An antibody Fv against Bacillus subtilis YunG

Our starting design is an antibody Fv that lays its long CDR-H3 loop along a strand of YunG, an uncharacterized protein from Bacillus subtilis. All structures and outcomes here are computed, and none has been checked by experiment.

Target: MEHVKYILKQSWSRHSSSKWTEECPSCGQCGVTALVIQDHFGGTIFKTRVDESWHFYNSINGVVYDFTSEQFQAPIEYQHIPSSREEAFLDTNEEQYQHLREAFSRHMNSISEET

Starting design: VH: EVQLVESGGGLVQPGRSLRLSCTASGFTLGDYFMSWVRQAPGKGLEWVAEIGAKYDNGHTEYAESVKGRFTISRDDSKSIVYLQMNSLRTEDTALYYCTRAPFVVITVNSPTEADPEVWGKGTTVTVSS VL: DIQMTQSPSSVSASVGDRVTITCRASQSVFFLLNWYQQKPGKAPKLLIYAADYLASGVPSRFSGSGSGTDFTLTISSLQPEDFASYFCQQEFGDPHTFGGGTKVEME

Computed backbone of the complex, before any changes:
């Protein structure tokens, strides 16, 4: 878990979401992150309502992961509403998605090989 | 109180069939991934089969050693998970556990309260001539 | 199938010892690695999931580390109730294979 958190932090950029900052690397990244996590680990994409927007996250082997929860100042309510790649993709675009996917794969290989 | 109770084990001859049942209580069966794991006498653990939660469309997966012979299924209205075991072999001799996967939300900031993984006590299947 | 190789197969240790058990996967399983404890005549108990996440109710002397192919379970100060067998399991590929186990015995 800690390694994936670290790799995501190294992979998120303004090229994977226009809301990225050094102070909030995960800001605006939930849809694109849910897609990339599903690409690597499979499972189901969930959604929950946060204010006026949908927040996307992952279920892998029945365990639920929210890799972008740091963007929120307080705990959120998880409704576990089943979603899809199509819905999560509405939260991003092909260029942002490909950028994160490639960066994540590169960093995953680099970290795994070093230790 | 969450419980899993396995039944249907017994002594059978090679080539015969058995149906194992896992009766679940204290939770809504359809919300969880459920599995069968077996342990042969004096041996380690072997994952056998899995059935996904309702939100995962109840997909099933099998160990290669049982694929085509065993079928996992569930009846959510009765809170029962089944393992239909056909064409039994002596190497299928084991204690068979039913398991409920944990249901927890793991965030990067803090752990959340979790529904823990649950195991039954197991039911013994002995396949011998 | 992804092969999981545990070492050592057994450890003789005393109360208070630091015990380290390793698990190596034949290919990357990323972070999808669990650790189980099993006492004689009992069902296995989940200790660690997602490589390094402590399961609810598990004492903090247990910890997991690693990613990819190499994983470690550590018991920082062995207690009498920790004499048991320990298994790793990967959940990245089907089937979800277990390691062969490590028996921790009283010296």
């Amino acid at each position: 878990m800690e390694h994936v958190k670290y790799i995501l932090k190294q992979s998120w950029s303004r090229h994977s979401s226009s809301k990225w900052t050094e102070e909030c690397p995960s800001c605006g990244q939930c849809g694109v992150t849910a897609l990339v996590i599903q690409d690597h680990f499979g499972g189901t994409i969930f959604k929950t309502r946060v204010d006026e927007s949908w927040h996307f996250y992952n279920s892998i082997n029945g365990v639920v992961y929210d890799f972008t929860s740091e963007q929120f100042q307080a705990p959120i309510e998880y409704q576990h509403i089943p979603s899809s790649r199509e819905e999560a993709f509405l939260d991003t675009n092909e260029e942002q998605y490909q950028h994160l996917r490639e960066a994540f794969s590169r960093h995953m290989n680099s970290i795994s090989e070093e230790t | 109180e969450v419980q899993l109770v396995e039944s249907g084990g017994g002594l059978v001859q090679p080539g015969r069939s058995l149906r194992l049942s896992c009766t679940a209580s204290g939770f809504t069966l359809g919300d969880y991934f459920m599995s069968w794991v077996r342990q042969a006498p004096g041996k380690g653990l072997e994952w056998v089969a899995e059935i996904g939660a309702k939100y995962d469309n109840g997909h099933t997966e099998y160990a290669e050693s049982v694929k085509g012979r065993f079928t996992i299924s569930r009846d959510d209205s009765k809170s029962i998970v089944y393992l239909q075991m056909n064409s039994l072999r002596t190497e299928d001799t084991a204690l068979y556990y039913c398991t409920r996967a944990p249901f927890v939300v793991i965030t990067v900031n803090s752990p959340t309260e979790a529904d823990p993984e649950v195991w039954g006590k197991g039911t013994t299947v002995t396949v011998s001539s | 199938d992804i092969q999981m190789t545990q070492s050592p197969s057994s450890v003789s240790a005393s109360v208070g010892d630091r015990v380290t058990i390793t698990c190596r996967a034949s290919q990357s399983v990323f972070f999808l690695l669990n650790w189980y404890q099993q006492k004689p005549g009992k069902a296995p108990k989940l200790l660690i999931y997602a490589a390094d996440y402590l399961a609810s109710g598990v004492p903090s002397r247990f910890s997991g580390s690693g990613s990819g192919t190499d994983f470690t379970l550590t018991i920082s100060s062995l207690q009498p109730e920790d004499f048991a067998s320990y298994f790793c399991q990967q959940e990245f590929g089907d089937p979800h294979t277990f390691g062969g186990g490590t028996k921790v015995e009283m010296e």

Binder residues are marked HC (heavy chain) or LC (light chain), and unmarked residues belong to the target. Numbering runs sequentially along each chain.

HC Val104 and HC Ile106 pair their backbones with the target strand at Val64 and Asp66. HC Phe33 rests on Asn61 and Gly62, and HC Tyr55 lies against Phe46. The light chain covers a largely hydrophobic surface around Met1, Phe41 and Tyr65. Each variant is built on and compared with the baseline, the best design so far.

We begin with HC Val105 to Thr, HC Val108 to Asp and LC Leu32 to Phe. The first valine touches Val64 and Tyr78, the second Lys5, Phe67 and Glu70, and the leucine Phe41 and Ile60. Is this variant an improvement?

Result: Yes, predicted binding improves, and this becomes the baseline. HC Thr105 hydrogen-bonds to His80, HC Asp108 forms a salt bridge with Lys5 and hydrogen-bonds to Ser69 and the Glu70 backbone, and LC Phe32 keeps the leucine's partners. The added polar pairing plausibly helps, though no single replacement can take the credit.

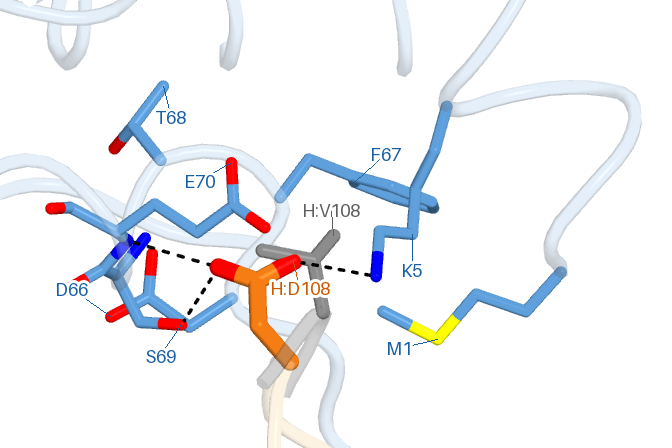
HC Val108 to Asp, with the old side chain gray, the new one orange, and target residues including Lys5, Ser69 and Glu70 blue. These views use one predicted model apiece and draw its polar contacts as dashes; some don't hold up in repeat predictions, and the text doesn't count them.

HC Phe33 covers Asn61 and Gly62, while HC Asn57 has no lasting target contact. Would HC Phe33 to Leu with HC Asn57 to Gly hurt binding?

Result: Yes, it is predicted to hurt. The leucine only grazes Asn61. A flat ring may cover this target loop better, although the glycine could also loosen CDR-H2.

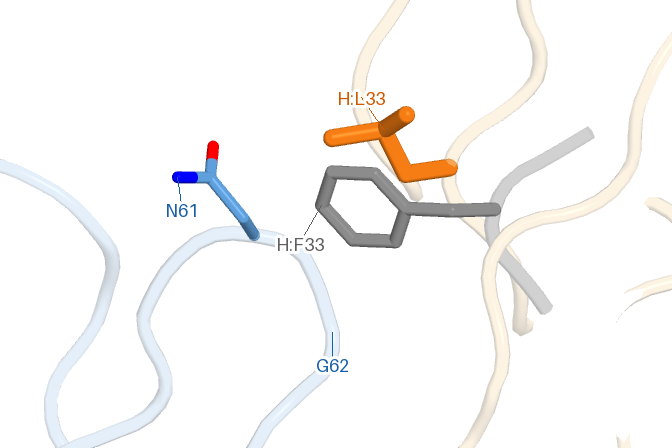
HC Phe33 to Leu, beside Asn61 and Gly62.

HC Thr105 sits among Val64, Tyr78 and His80. Should we worry about HC Thr105 to Ile on its own?

Result: Yes, binding is predicted to worsen. Isoleucine loses both the His80 hydrogen bond and the Tyr78 contact, suggesting that a larger branched, nonpolar side chain fits poorly here.

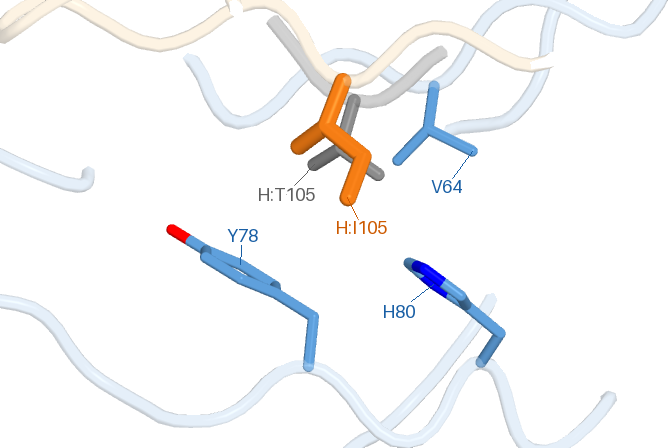
HC Thr105 to Ile, among Val64, Tyr78 and His80.

HC Asp108 engages Lys5, Ser69 and Glu70, and LC Phe32 touches Phe41 and Ile60. Does HC Asp108 to Glu with LC Phe32 to Tyr improve on the baseline?

Result: No, it is a large predicted step backward. Glutamate keeps the salt bridge but loses the hydrogen bonds, and lies near the like charges of both Glu2 and Glu70. The tyrosine adds contact with Tyr65. The longer acid may overreach, though the new hydroxyl could also cost something.

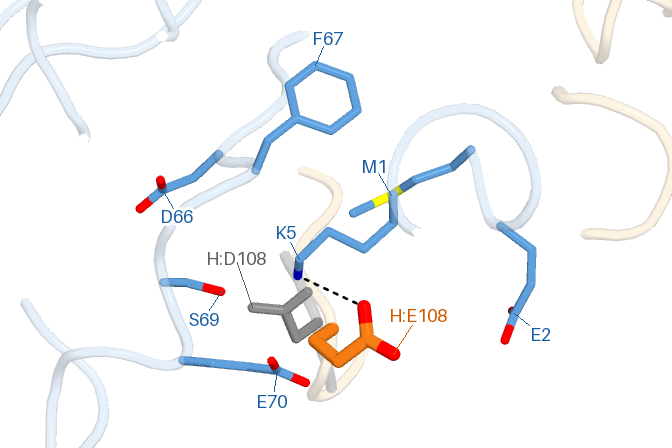
HC Asp108 to Glu, near Glu2, Lys5, Ser69 and Glu70.

Now take HC Thr105 to His and HC Asp108 to Lys, replacing the partners of His80 and Lys5. Would that weaken the binder's hold?

Result: Yes, the modelled hold weakens. The pose shifts, the histidine lies against Ser69 and Tyr78, and the lysine meets Glu70 without a salt bridge. Losing both earlier polar pairings may let the loop slide.

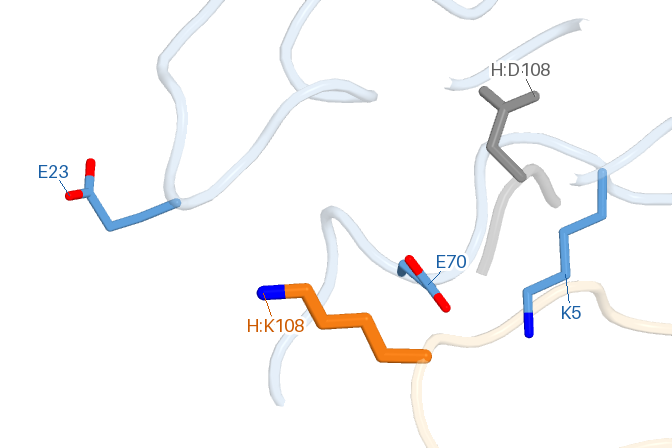
HC Asp108 to Lys, near Lys5, Glu23 and Glu70, with the old binder laid onto the new pose.

HC Tyr55 touches Thr44, Phe46 and Pro82 and hydrogen-bonds to Ser59, while HC Thr105 bonds to His80. Is HC Tyr55 to Met with HC Thr105 to Tyr cause for concern?

Result: Yes, predicted binding is far worse. Methionine retains only Phe46 and Pro82, and the new tyrosine bonds to His80 but leaves Tyr78. Thinner coverage at one site and excess bulk at the other are plausible causes.

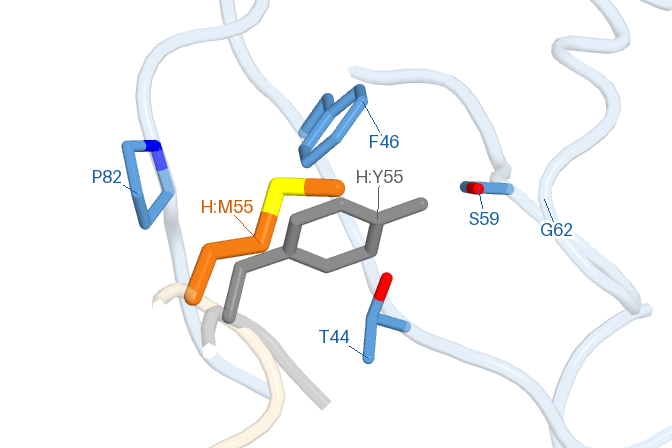
HC Tyr55 to Met, near Thr44, Phe46, Ser59 and Pro82.

LC Phe31 lies against Met1, Val4, Tyr65 and Phe67, and HC Asp108 pairs with Lys5. Is HC Asp108 to Ser with LC Phe31 to Val a step forward?

Result: No, the prediction is a step back. Serine keeps hydrogen bonds to Ser69 and Glu70 but cannot form the salt bridge, and valine reaches only Met1. From this variant alone, either loss could be responsible.

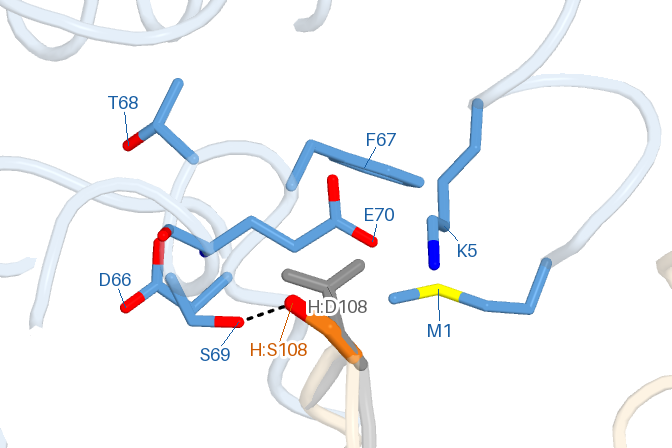
HC Asp108 to Ser, beside Lys5, Ser69 and Glu70.

Consider HC Val104 to Trp, HC Asp108 to His and LC Phe30 to Ile. The valine pairs with the Val64 backbone, the aspartate with Lys5, and the phenylalanine touches Phe41 and Met108. Would these replacements harm binding?

Result: Yes, the predicted harm is large. Tryptophan adds contact with Val63 and isoleucine keeps both partners, but the Lys5 salt bridge and the bond from HC Thr105 to His80 disappear. Extra packing apparently does not repay those polar losses.

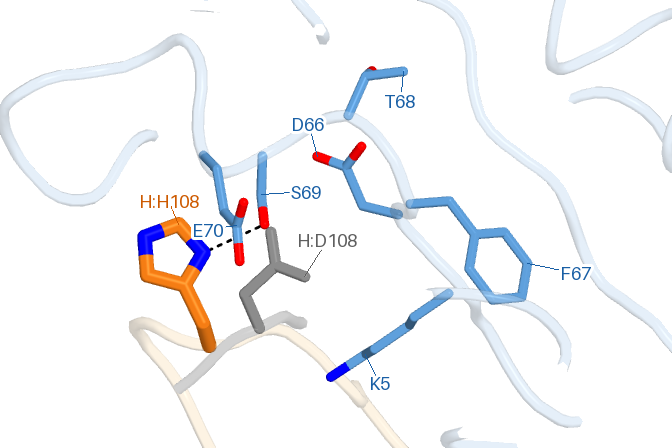
HC Asp108 to His, beside Lys5, Ser69 and Glu70.

Neither HC Gly52 nor HC Pro111 consistently touches the target. Should we fear HC Gly52 to Lys with HC Pro111 to Thr?

Result: No, binding is expected to improve, and both replacements join the baseline. Neither new residue settles against the target. LC Tyr53 picks up Met1, but the contacts do not really explain the gain.

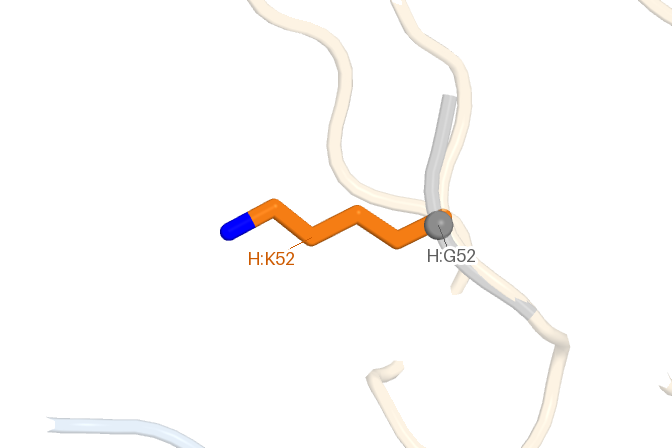
HC Gly52 to Lys, with no target residue close enough to draw.

Next come HC Thr105 to Met, LC Tyr53 to Val and LC Glu91 to His. The threonine bonds to His80, the tyrosine touches Met1, and the glutamate's backbone bonds to Asn61. Does this variant beat the baseline?

Result: No, it is predicted to be on par, so the baseline stays. Methionine loses the hydrogen bond but spreads across Tyr57, Val64, Tyr78 and His80. Valine leaves Met1, and histidine preserves the backbone bond. Broader packing may offset the losses.

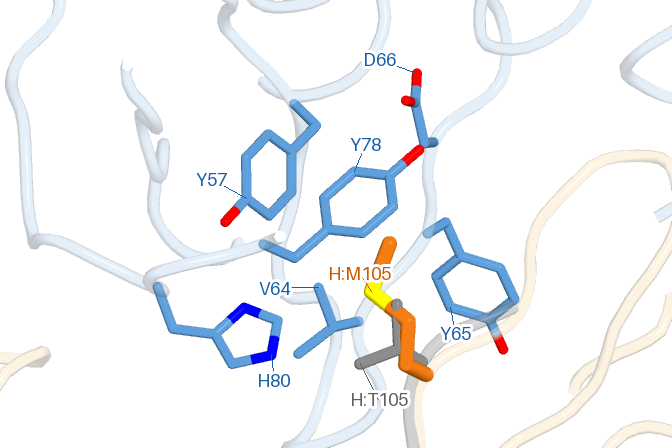
HC Thr105 to Met, among Tyr57, Val64, Tyr78 and His80.

HC Ile106 and LC Phe31 both touch Met1 and Tyr65, the former also reaching Val63 and the latter Val4. Would HC Ile106 to Val with LC Phe31 to Ile hurt?

Result: Yes, computed binding weakens. The backbone pairing survives, but the smaller side chains lose Val63 and Val4, probably leaving this hydrophobic surface less well covered.

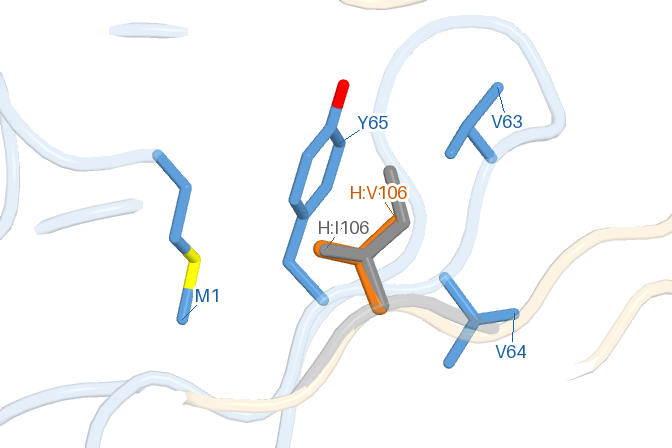
HC Ile106 to Val, near Met1, Val63 and Tyr65.

What about LC Phe31 to Val alone, replacing the ring that meets Met1, Val4 and Tyr65? Should that worry us?

Result: No, predicted binding is about the same, and we keep the baseline. Valine merely brushes Met1 and His3, while LC Phe32 gains Tyr65, perhaps compensating. This points to HC Asp108 to Ser, and less directly HC Ile106 to Val, as the likelier costs in their earlier pairs.

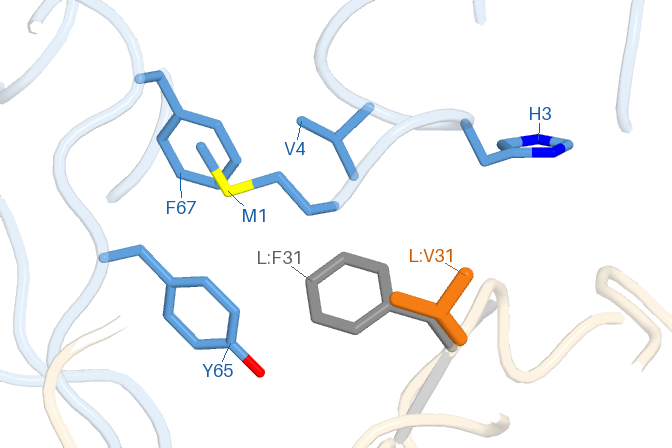
LC Phe31 to Val, near Met1, His3, Val4 and Tyr65.

Now combine HC Phe33 to Gln, HC Thr105 to Tyr and LC Phe31 to Trp, at residues whose partners include Asn61, His80 and Tyr65 respectively. Is this an improvement?

Result: No, the prediction falls far below the baseline. Tryptophan gains Phe41 and a hydrogen bond to Tyr65, but glutamine scarcely reaches Asn61 and tyrosine makes no bond to His80. The heavy-chain replacements are plausible causes, though neither is isolated.

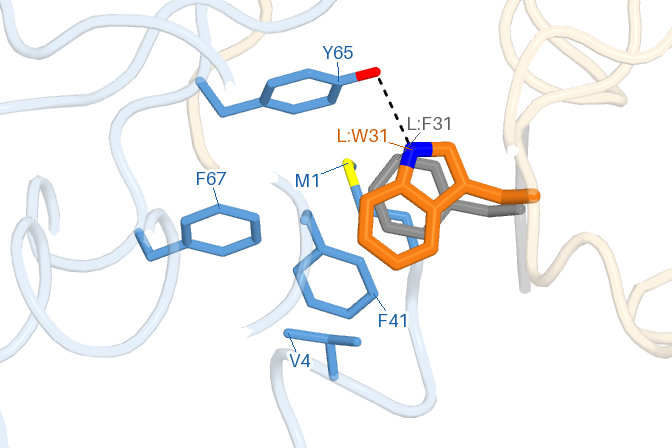
LC Phe31 to Trp, near Met1, Val4, Phe41 and Tyr65.

The baseline still has LC Phe31 against Met1, Val4 and Tyr65. Would LC Phe31 to His hurt binding?

Result: No, it is predicted to help slightly, and it is carried forward. Histidine keeps those partners and adds hydrogen bonds to Tyr65 and the Met1 backbone. A compact polar ring seems to suit a site offering both packing and polar groups.

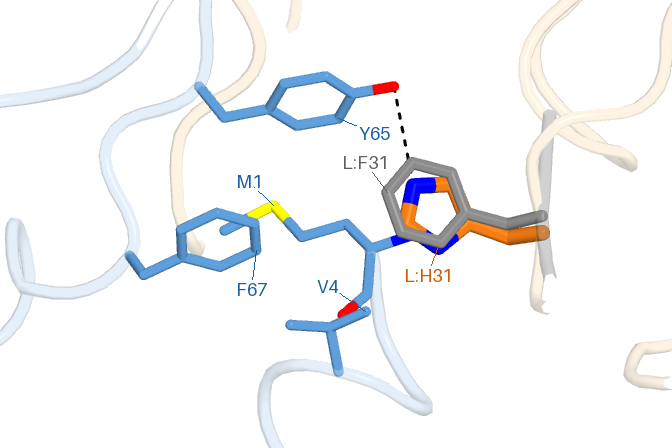
LC Phe31 to His, near Met1, Val4 and Tyr65.

HC Asp108 engages Lys5, Ser69 and Glu70, and LC Phe32 now touches Phe41, Ile60 and Tyr65. Should we be wary of HC Asp108 to Val with LC Phe32 to Leu, which restores their starting residues?

Result: Yes, binding is predicted to worsen sharply. Valine rests on Lys5, Phe67 and Glu70 without the salt bridge or side-chain hydrogen bonds, and leucine loses Tyr65. The pair evidently matters, though we cannot divide the effect between them.

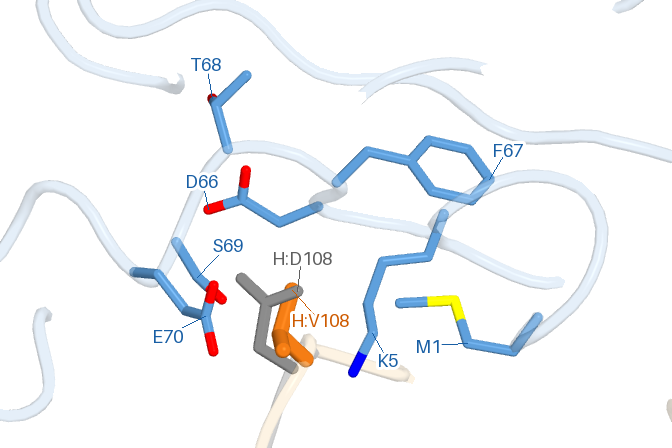
HC Asp108 to Val, beside Lys5, Phe67, Ser69 and Glu70.

HC Ile106 sits against Met1, Val63 and Tyr65. Does HC Ile106 to Trp do better than the baseline?

Result: No, it is a major predicted setback. Tryptophan keeps the backbone pairing but trades Val63 for Phe67, and HC Asp108 loses its salt bridge. The bulky ring probably displaces its neighbours in the loop.

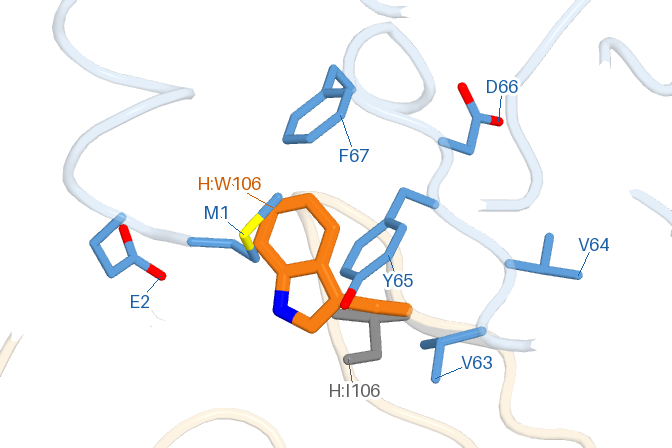
HC Ile106 to Trp, near Met1, Val63, Tyr65 and Phe67.

The best design overall is the LC Phe31 to His variant, which also carries HC Lys52, HC Thr105, HC Asp108, HC Thr111 and LC Phe32. Its interface is confidently modelled, and its predicted binding is far better than the start's.

Final design: VH: EVQLVESGGGLVQPGRSLRLSCTASGFTLGDYFMSWVRQAPGKGLEWVAEIKAKYDNGHTEYAESVKGRFTISRDDSKSIVYLQMNSLRTEDTALYYCTRAPFVTITDNSTTEADPEVWGKGTTVTVSS VL: DIQMTQSPSSVSASVGDRVTITCRASQSVFHFLNWYQQKPGKAPKLLIYAADYLASGVPSRFSGSGSGTDFTLTISSLQPEDFASYFCQQEFGDPHTFGGGTKVEME

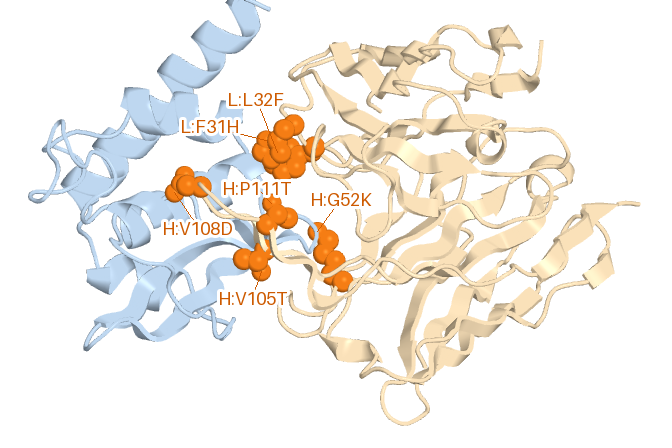
The final complex, with the target pale blue, the binder pale orange and side chains that differ from the start as orange spheres.

So what does YunG want from a binder? The predictions favor a CDR-H3 backbone paired with Val64 and Asp66, carrying closely fitted side chains: a short acid at HC 108 for Lys5 and Ser69, isoleucine at HC 106 for Met1, Val63 and Tyr65, and threonine at HC 105 for His80, where methionine also appears tolerable. Around that loop, they favor keeping aromatic rings at HC 33, HC 55 and LC 32, along with HC Lys52 and HC Thr111 outside the contact surface, although that evidence comes from combined replacements. LC 31 is more forgiving, with a slight preference for histidine.

They argue against tryptophan at HC 106 and isoleucine at HC 105. From the combined variants, they also discourage rings at HC 105, shrinking HC 106, and lengthening the acid at HC 108 or removing or reversing its charge.